# Reading a nanobody interface, substitution by substitution

Our target is a DUF86 domain-containing protein from a Phycisphaerales bacterium, possibly a single domain of it: MPHKRDDIVILADMLAFAQEVVEFVDGKSWDEYESDTQLRRAVERSVELIGEAARRISREFENSHPDIPWNKIIVQRHRLAHEYDVLDDGIIWSVAIKYVPELITQITPIIDQHTKKSDSTH

Our starting binder is a nanobody of 116 residues: QVQLQESGGGLVQAGGSLRLSCAASGNISSISVMGWYRQAPGKEREFVAGITSNAPFYADSVKGRFTISRDNAKNTVYLQMNSLKPEDTAVYYCAAVGKKKPKFYWGQGTQVTVSS

Backbone model:
Amino acid sequence: MPHKRDDIVILADMLAFAQEVVEFVDGKSWDEYESDTQLRRAVERSVELIGEAARRISREFENSHPDIPWNKIIVQRHRLAHEYDVLDDGIIWSVAIKYVPELITQITPIIDQHTKKSDSTH
Amino acid sequence: QVQLQESGGGLVQAGGSLRLSCAASGNISSISVMGWYRQAPGKEREFVAGITSNAPFYADSVKGRFTISRDNAKNTVYLQMNSLKPEDTAVYYCAAVGKKKPKFYWGQGTQVTVSS
């Protein structure tokens, strides 16, 4: 097997990008999002980065966390990277306000549990 | 540090309603998402509902029956549970996620029991 980055480090990258999305859309309505091209591009980029990081998670880790929708995350990155001319702003908005916050609730406990183990006295 | 204090659990007949409350205190400006999880006997803890400043979001099993809302003045999140079913029986935990530090905060849990 090729060497991979530590899965927890990759999860931390995913969390950071996910929290960017939440920050960008904080207090925004659909109408504000739809009319603000700069906001849409910022959200799209951070969503793409979540998926790019998710592609690097080991198969073993994915299999041990099946409640995280790995395939959906990676497919969304593929659309943003390769199918930009057919992007649906409504779908990206739904990702930003529903699925990204849900992902945060899924990955943060894993990172938090690992941090507590790392903080244990030797 | 964030403290979460739940209330509102109890026993209810199938088809009935309950409203859970979760009061947050401490460094609440550091929270990005608040929500609810539940754990039935012999099962793993599962997501129920969450809320940000933009919108609520729900697990498929509770969509249309449960409503999450927030009172920012009281730093309190509510879970209105309608059309309750026996399979909704669980300990319900309030949860919050920290913004910068990957910290997950749990409440103590409140029992919800739905009788047939």

Let's begin with the site, which is mostly helical. One stretch of the target presents L15, Q19, V22, E23 and V25, then runs into a loop at D26, G27 and K28. Another extends from W93 to D112 and includes P101, I104, T105 and T108. Numbering is sequential along each chain, with no antibody scheme applied.

Now the binder. V33 in CDR1, Y37 in the framework, T52 and F57 in CDR2, and V97, P102 and F104 in CDR3 lie along that second stretch. S53 and N54 in CDR2 hydrogen-bond in and around the target's loop, while the backbone of G98 and K99 in CDR3 bonds to target Q19.

Every complex here is a model, and every outcome is a prediction drawn from such models, with nothing measured. Each round alters the best design so far, which we call the reference, and is judged against it.

## Round 1: F57Y+V97R

With F57Y+V97R, the nanobody is predicted to bind far worse. In the reference, binder F57 rests against target P101, E102 and T105, and binder V97 against target I104 and T108. The variant cannot be placed reliably, so we have no new contacts to read.

Tyrosine adds a hydroxyl and arginine a long, charged side chain, both where nonpolar groups were packing. Either could be the trouble, and we cannot separate them. We keep the starting design.

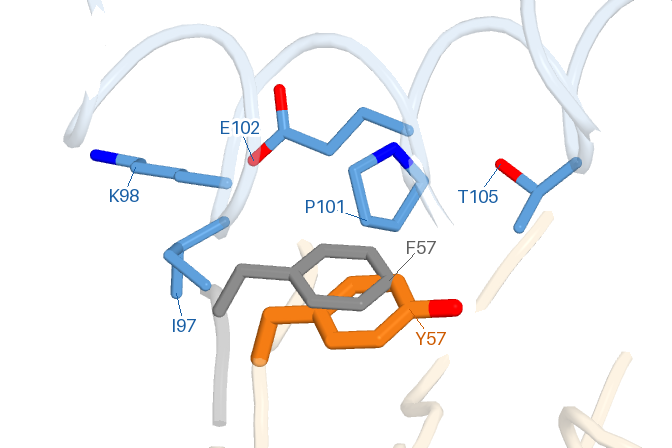
F57Y is shown with the old side chain in gray, the new one in orange, and target I97, K98, P101, E102 and T105 in blue. Here and below, any dashes link polar atoms that lie close in one sampled model; the discussion ignores those that don't recur across predictions.

## Round 2: S53D+F57H

The next pair, S53D+F57H, is far inferior by the score. Binder S53 normally hydrogen-bonds to target D26 and the backbone of G27, while binder F57 covers the surface around target P101. After these CDR2 substitutions, the model finds no convincing arrangement.

Aspartate would bring a negative charge up to the acidic D26, and histidine offers a smaller, more polar ring than phenylalanine. Both are plausible costs, and neither substitution is kept.

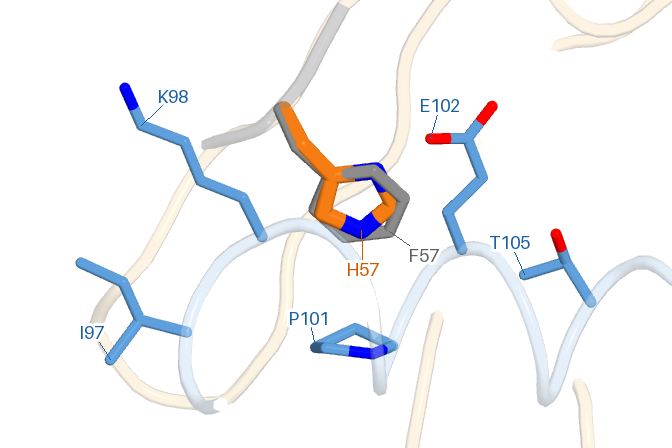
F57H, with the variant laid onto the earlier design's pose, appears beside target I97, K98, P101, E102 and T105.

## Round 3: K100R

K100R leaves predicted binding about the same. This CDR3 lysine only grazes target Q19, and the arginine grazes target E23 instead. The positive charge is preserved and neither side chain is much engaged, which probably explains the indifference. The reference stands.

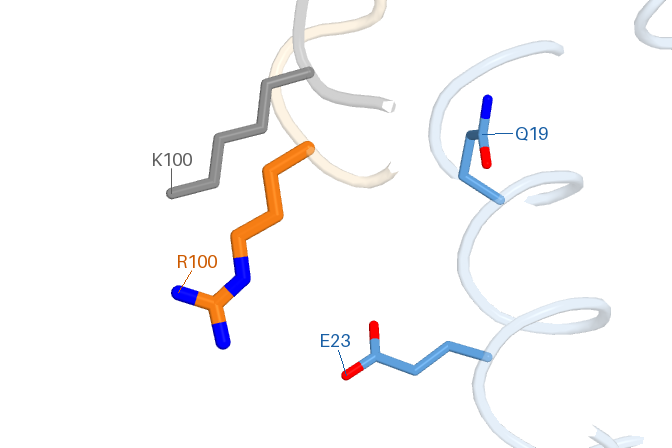
Here is K100R alongside target Q19 and E23.

## Round 4: S53D

On its own, S53D is predicted to bind worse. We give up the serine hydroxyl at the target's D26 and G27, and get no dependable model of the complex in return. Repulsion between the new aspartate and target D26 is a reasonable inference.

Notice that the drop is smaller than in round 2, which suggests that F57H adds a penalty of its own there. We stay with serine.

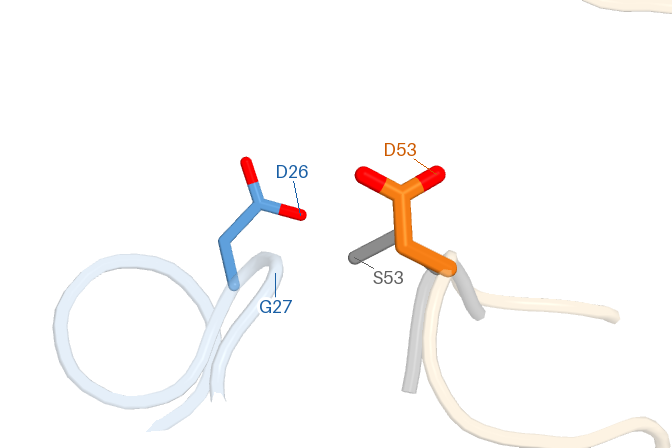
S53D is drawn with target D26 and G27.

## Round 5: V97L

By the score, V97L is level with the reference. The binder's valine contacts target I104 and T108. Leucine keeps target I104 but exchanges T108 for L15 and Q19. This CDR3 position evidently accepts a larger nonpolar residue, though the gains and losses seem to cancel. We do not carry it forward.

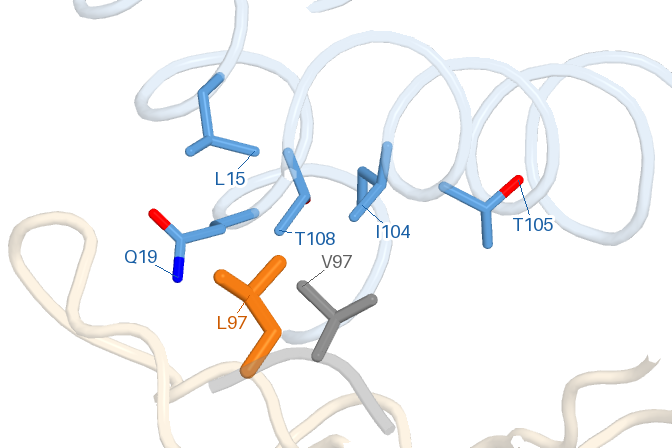
V97L is seen among target L15, Q19, I104, T105 and T108.

## Round 6: V33D

V33D gives a design predicted to bind far worse. The CDR1 valine sits against target I104 and T105, and with aspartate there the binder has no trustworthy placement.

Think about what burying a carboxylate involves. It must shed water, and an isoleucine and a threonine offer no positive charge in compensation. That is the likely cost, and the substitution is dropped.

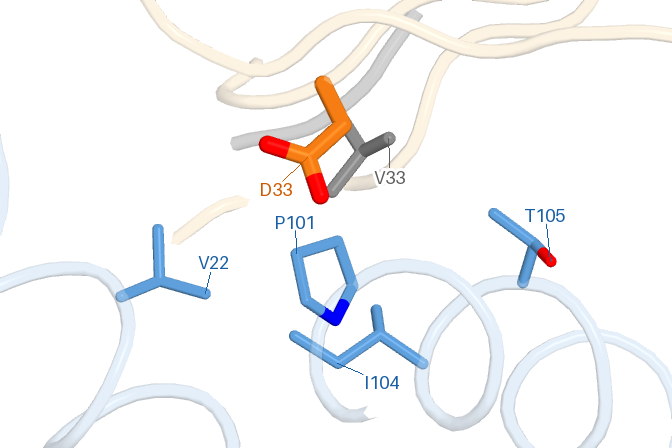
V33D, with the variant superimposed on the earlier design's pose, is shown near target V22, P101, I104 and T105.

## Round 7: V33I+V97I

V33I+V97I is predicted to bind better. Binder I33 retains the valine's contacts with target I104 and T105 and extends to P101. Binder I97 still meets target I104, and in this model touches T105 in place of T108.

Isoleucine keeps valine's branching near the backbone and adds a carbon, so the pair may fill the space over this helix more snugly. Neither is tried alone, so the credit belongs to the pair. Both enter the new reference.

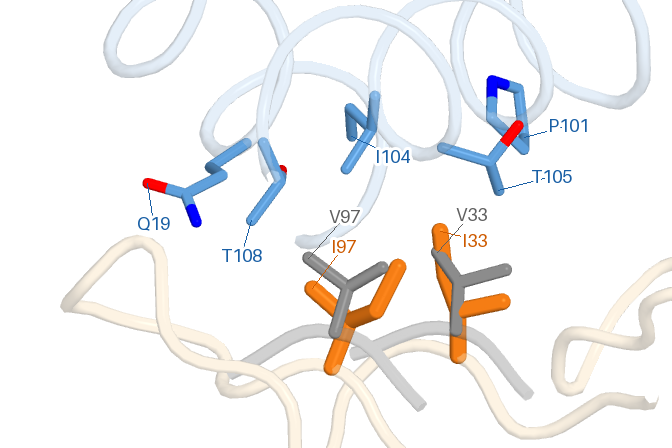
V33I+V97I is displayed with target Q19, P101, I104, T105 and T108.

## Round 8: K103V

K103V comes out superior by the score. The lysine, in the binder's CDR3, makes only glancing contact with target T108, and the valine has no consistent partner on the target.

The contacts do not explain this gain. Perhaps a branched residue helps set the shape of the loop, but that is conjecture. V103 joins the reference.

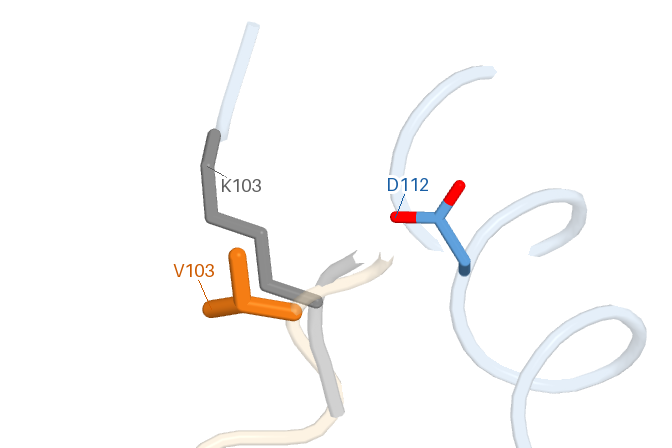
K103V is pictured with target D112.

## Round 9: T52L

Make the substitution T52L, and predicted binding is far worse. Binder T52 lies against target P101, whereas the leucine variant yields no reliable complex.

Leucine is bulkier, branches farther out and lacks the hydroxyl. It may crowd the target or disturb the neighboring CDR2 residues that hold the target's loop. So extra nonpolar bulk is no general recipe, and threonine stays.

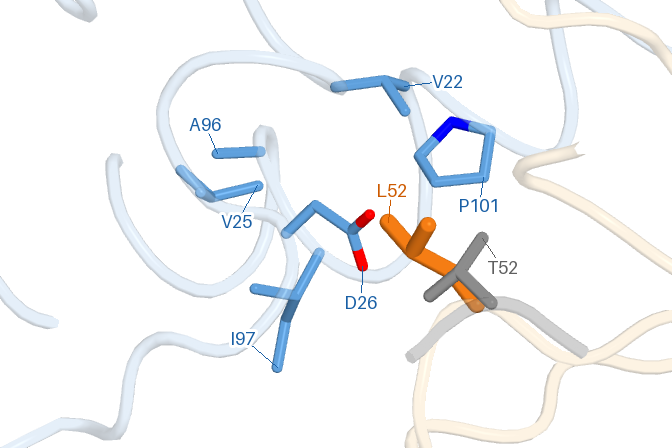
T52L is shown amid target V22, V25, D26, A96, I97 and P101.

## Round 10: S53G

S53G is inferior by the score, and by a wide margin. The serine's hydrogen bonds to target D26 and G27 disappear, and glycine makes no lasting contact. The loss spreads next door: binder N54 no longer bonds to the backbone of target V25 and K28, or packs against V25.

Our inference is that serine both grips the target's loop and positions its own neighbor. Neither flexible glycine nor charged aspartate replaces it, and the reference keeps S53.

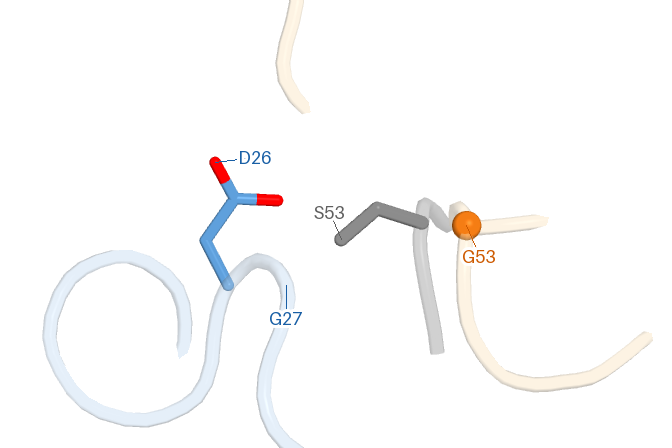
This view of S53G includes target D26 and G27.

## Round 11: N54H+K100L

N54H+K100L is predicted to bind about as well as the reference. In CDR2, histidine preserves the asparagine's hydrogen bonds to the backbone of target V25 and K28 and its packing with target V25 and I97, and it adds W93. In CDR3, leucine gives up the lysine's faint touch on target Q19.

Elsewhere, binder K99 gains a salt bridge to target D26, and binder K63 is no longer close to the like charge of target K98. Against that, binder I97 and P102 lose contacts they have in the current reference, with target T108 and L15 respectively. These shifts may offset each other. We adopt neither substitution.

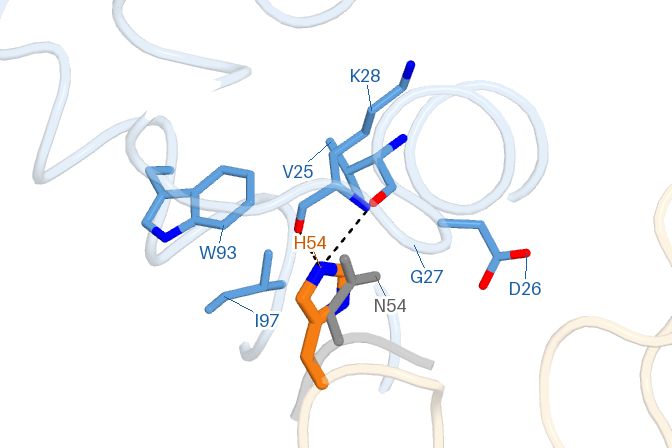
N54H is drawn with target V25, D26, G27, K28, W93 and I97.

## Round 12: F104I

With F104I, the design is predicted to bind better. At this CDR3 position, phenylalanine and isoleucine contact the same target residues: T108, P109 and D112. The smaller side chain may simply fit them more comfortably.

The close approach of binder K63 to target K98 also goes away, which could ease repulsion. But that happens in round 11 too, with no net gain, so the explanation is uncertain. F104I is carried forward.

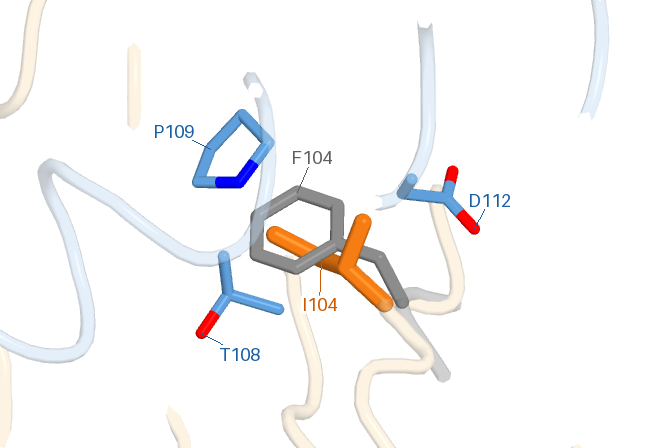
F104I appears next to target T108, P109 and D112.

## Round 13: G98P

G98P is superior to the reference by the score. The binder's glycine makes a backbone hydrogen bond to target Q19, while proline only brushes that residue. Farther along CDR3, however, the backbone of binder K101 now bonds to Q19.

Proline has no backbone NH to donate, and its ring restricts the chain. It may favor a loop shape that suits the target while Q19 changes partners. This design becomes the reference.

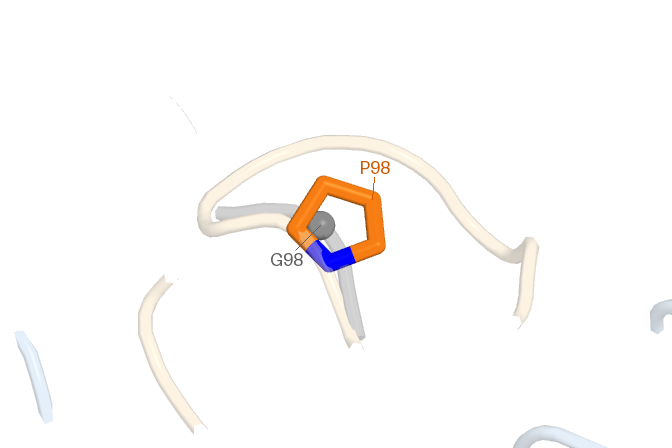
G98P is shown with no target residue near enough to be drawn.

## Round 14: K101E

K101E makes no appreciable difference to predicted binding. Lysine and glutamate both bond to target Q19 through the binder's backbone. That interaction does not use the side chain, which is presumably why even a charge reversal is tolerated. We retain K101.

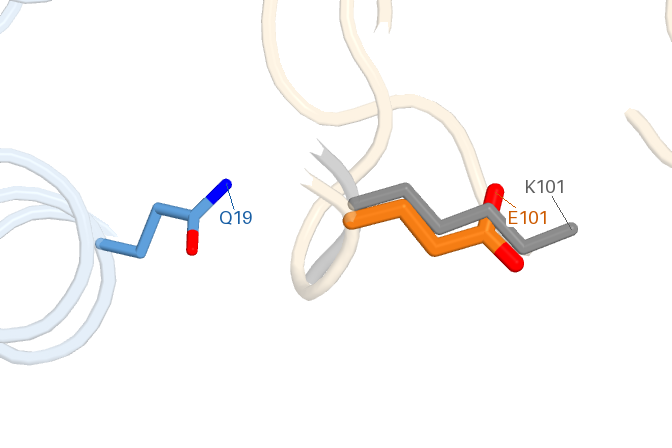
K101E is seen with target Q19.

## Round 15: K100R

K100R, tried on the present reference, ties with it by the score. The setting differs from round 3, because binder K100 now forms a salt bridge with target E23. Arginine forms that bridge too, so either positive side chain appears to serve. Lysine remains.

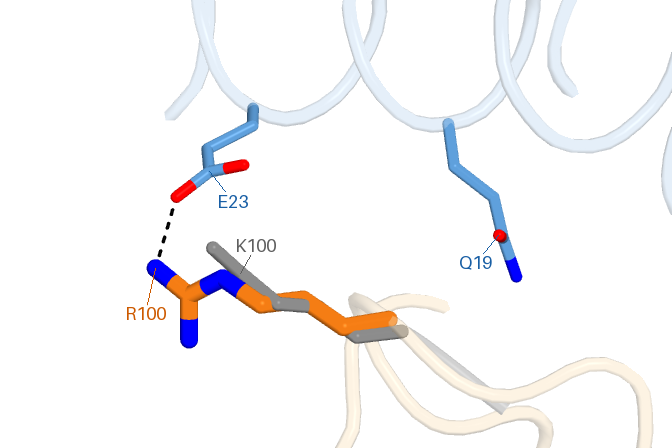
K100R is pictured beside target Q19 and E23.

## Round 16: I97M

I97M is predicted to bind much like the reference. The binder's methionine covers target I104, T105 and T108, just as its isoleucine does, although binder I33 loses touch with T105. A longer, more flexible nonpolar chain seems to fit without adding anything. The reference is unchanged.

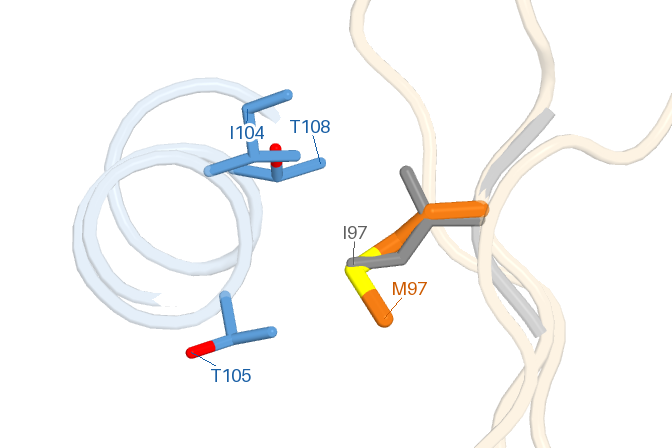
I97M is shown against target I104, T105 and T108.

## What this target wants from a binder

The best design overall is the one from round 13. It carries V33I+V97I+G98P+K103V+F104I and is predicted to bind far better than the start, with a confidently modeled interface.

Here is its sequence: QVQLQESGGGLVQAGGSLRLSCAASGNISSISIMGWYRQAPGKEREFVAGITSNAPFYADSVKGRFTISRDNAKNTVYLQMNSLKPEDTAVYYCAAIPKKKPVIYWGQGTQVTVSS

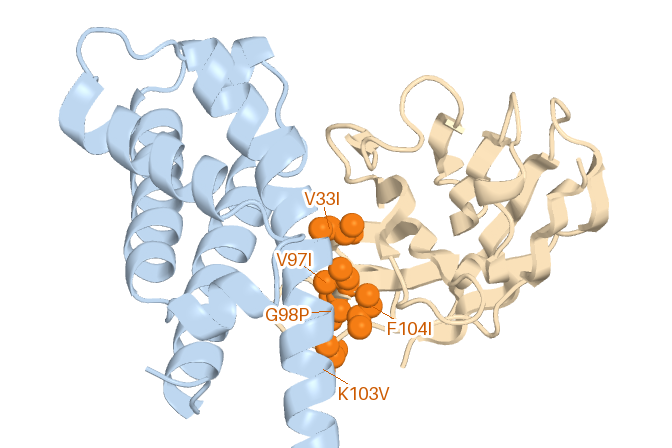
The whole final complex has the target in pale blue, the binder in pale orange, and the side chains that differ from the start as orange spheres.

So what should you take away? First, the predictions favor nonpolar side chains over the target's P101, I104, T105 and T108. Isoleucines at binder positions 33 and 97 do well together, and 97 also tolerates leucine or methionine. Binder F47, T52 and F57 complete this surface, with Y37 bonding to the backbone of target T105. Near target P109 and D112, binder position 104 does better with isoleucine than phenylalanine.

Second, they favor hydrogen bonds to the target's loop. That means serine at binder position 53, facing D26 and G27, and asparagine or possibly histidine at 54.

Third, they favor proline at 98 and valine at 103 in the binder's CDR3, perhaps for loop shape, since neither makes much contact. Lysine or arginine at binder position 100 pairs with target E23, while position 101 reaches target Q19 through its backbone and accepts either charge.

Finally, the predictions argue against aspartate at binder position 33, leucine at 52, and aspartate or glycine at 53. Arginine at 97 and tyrosine or histidine at 57 also call for caution, though we see each of them only as part of a pair.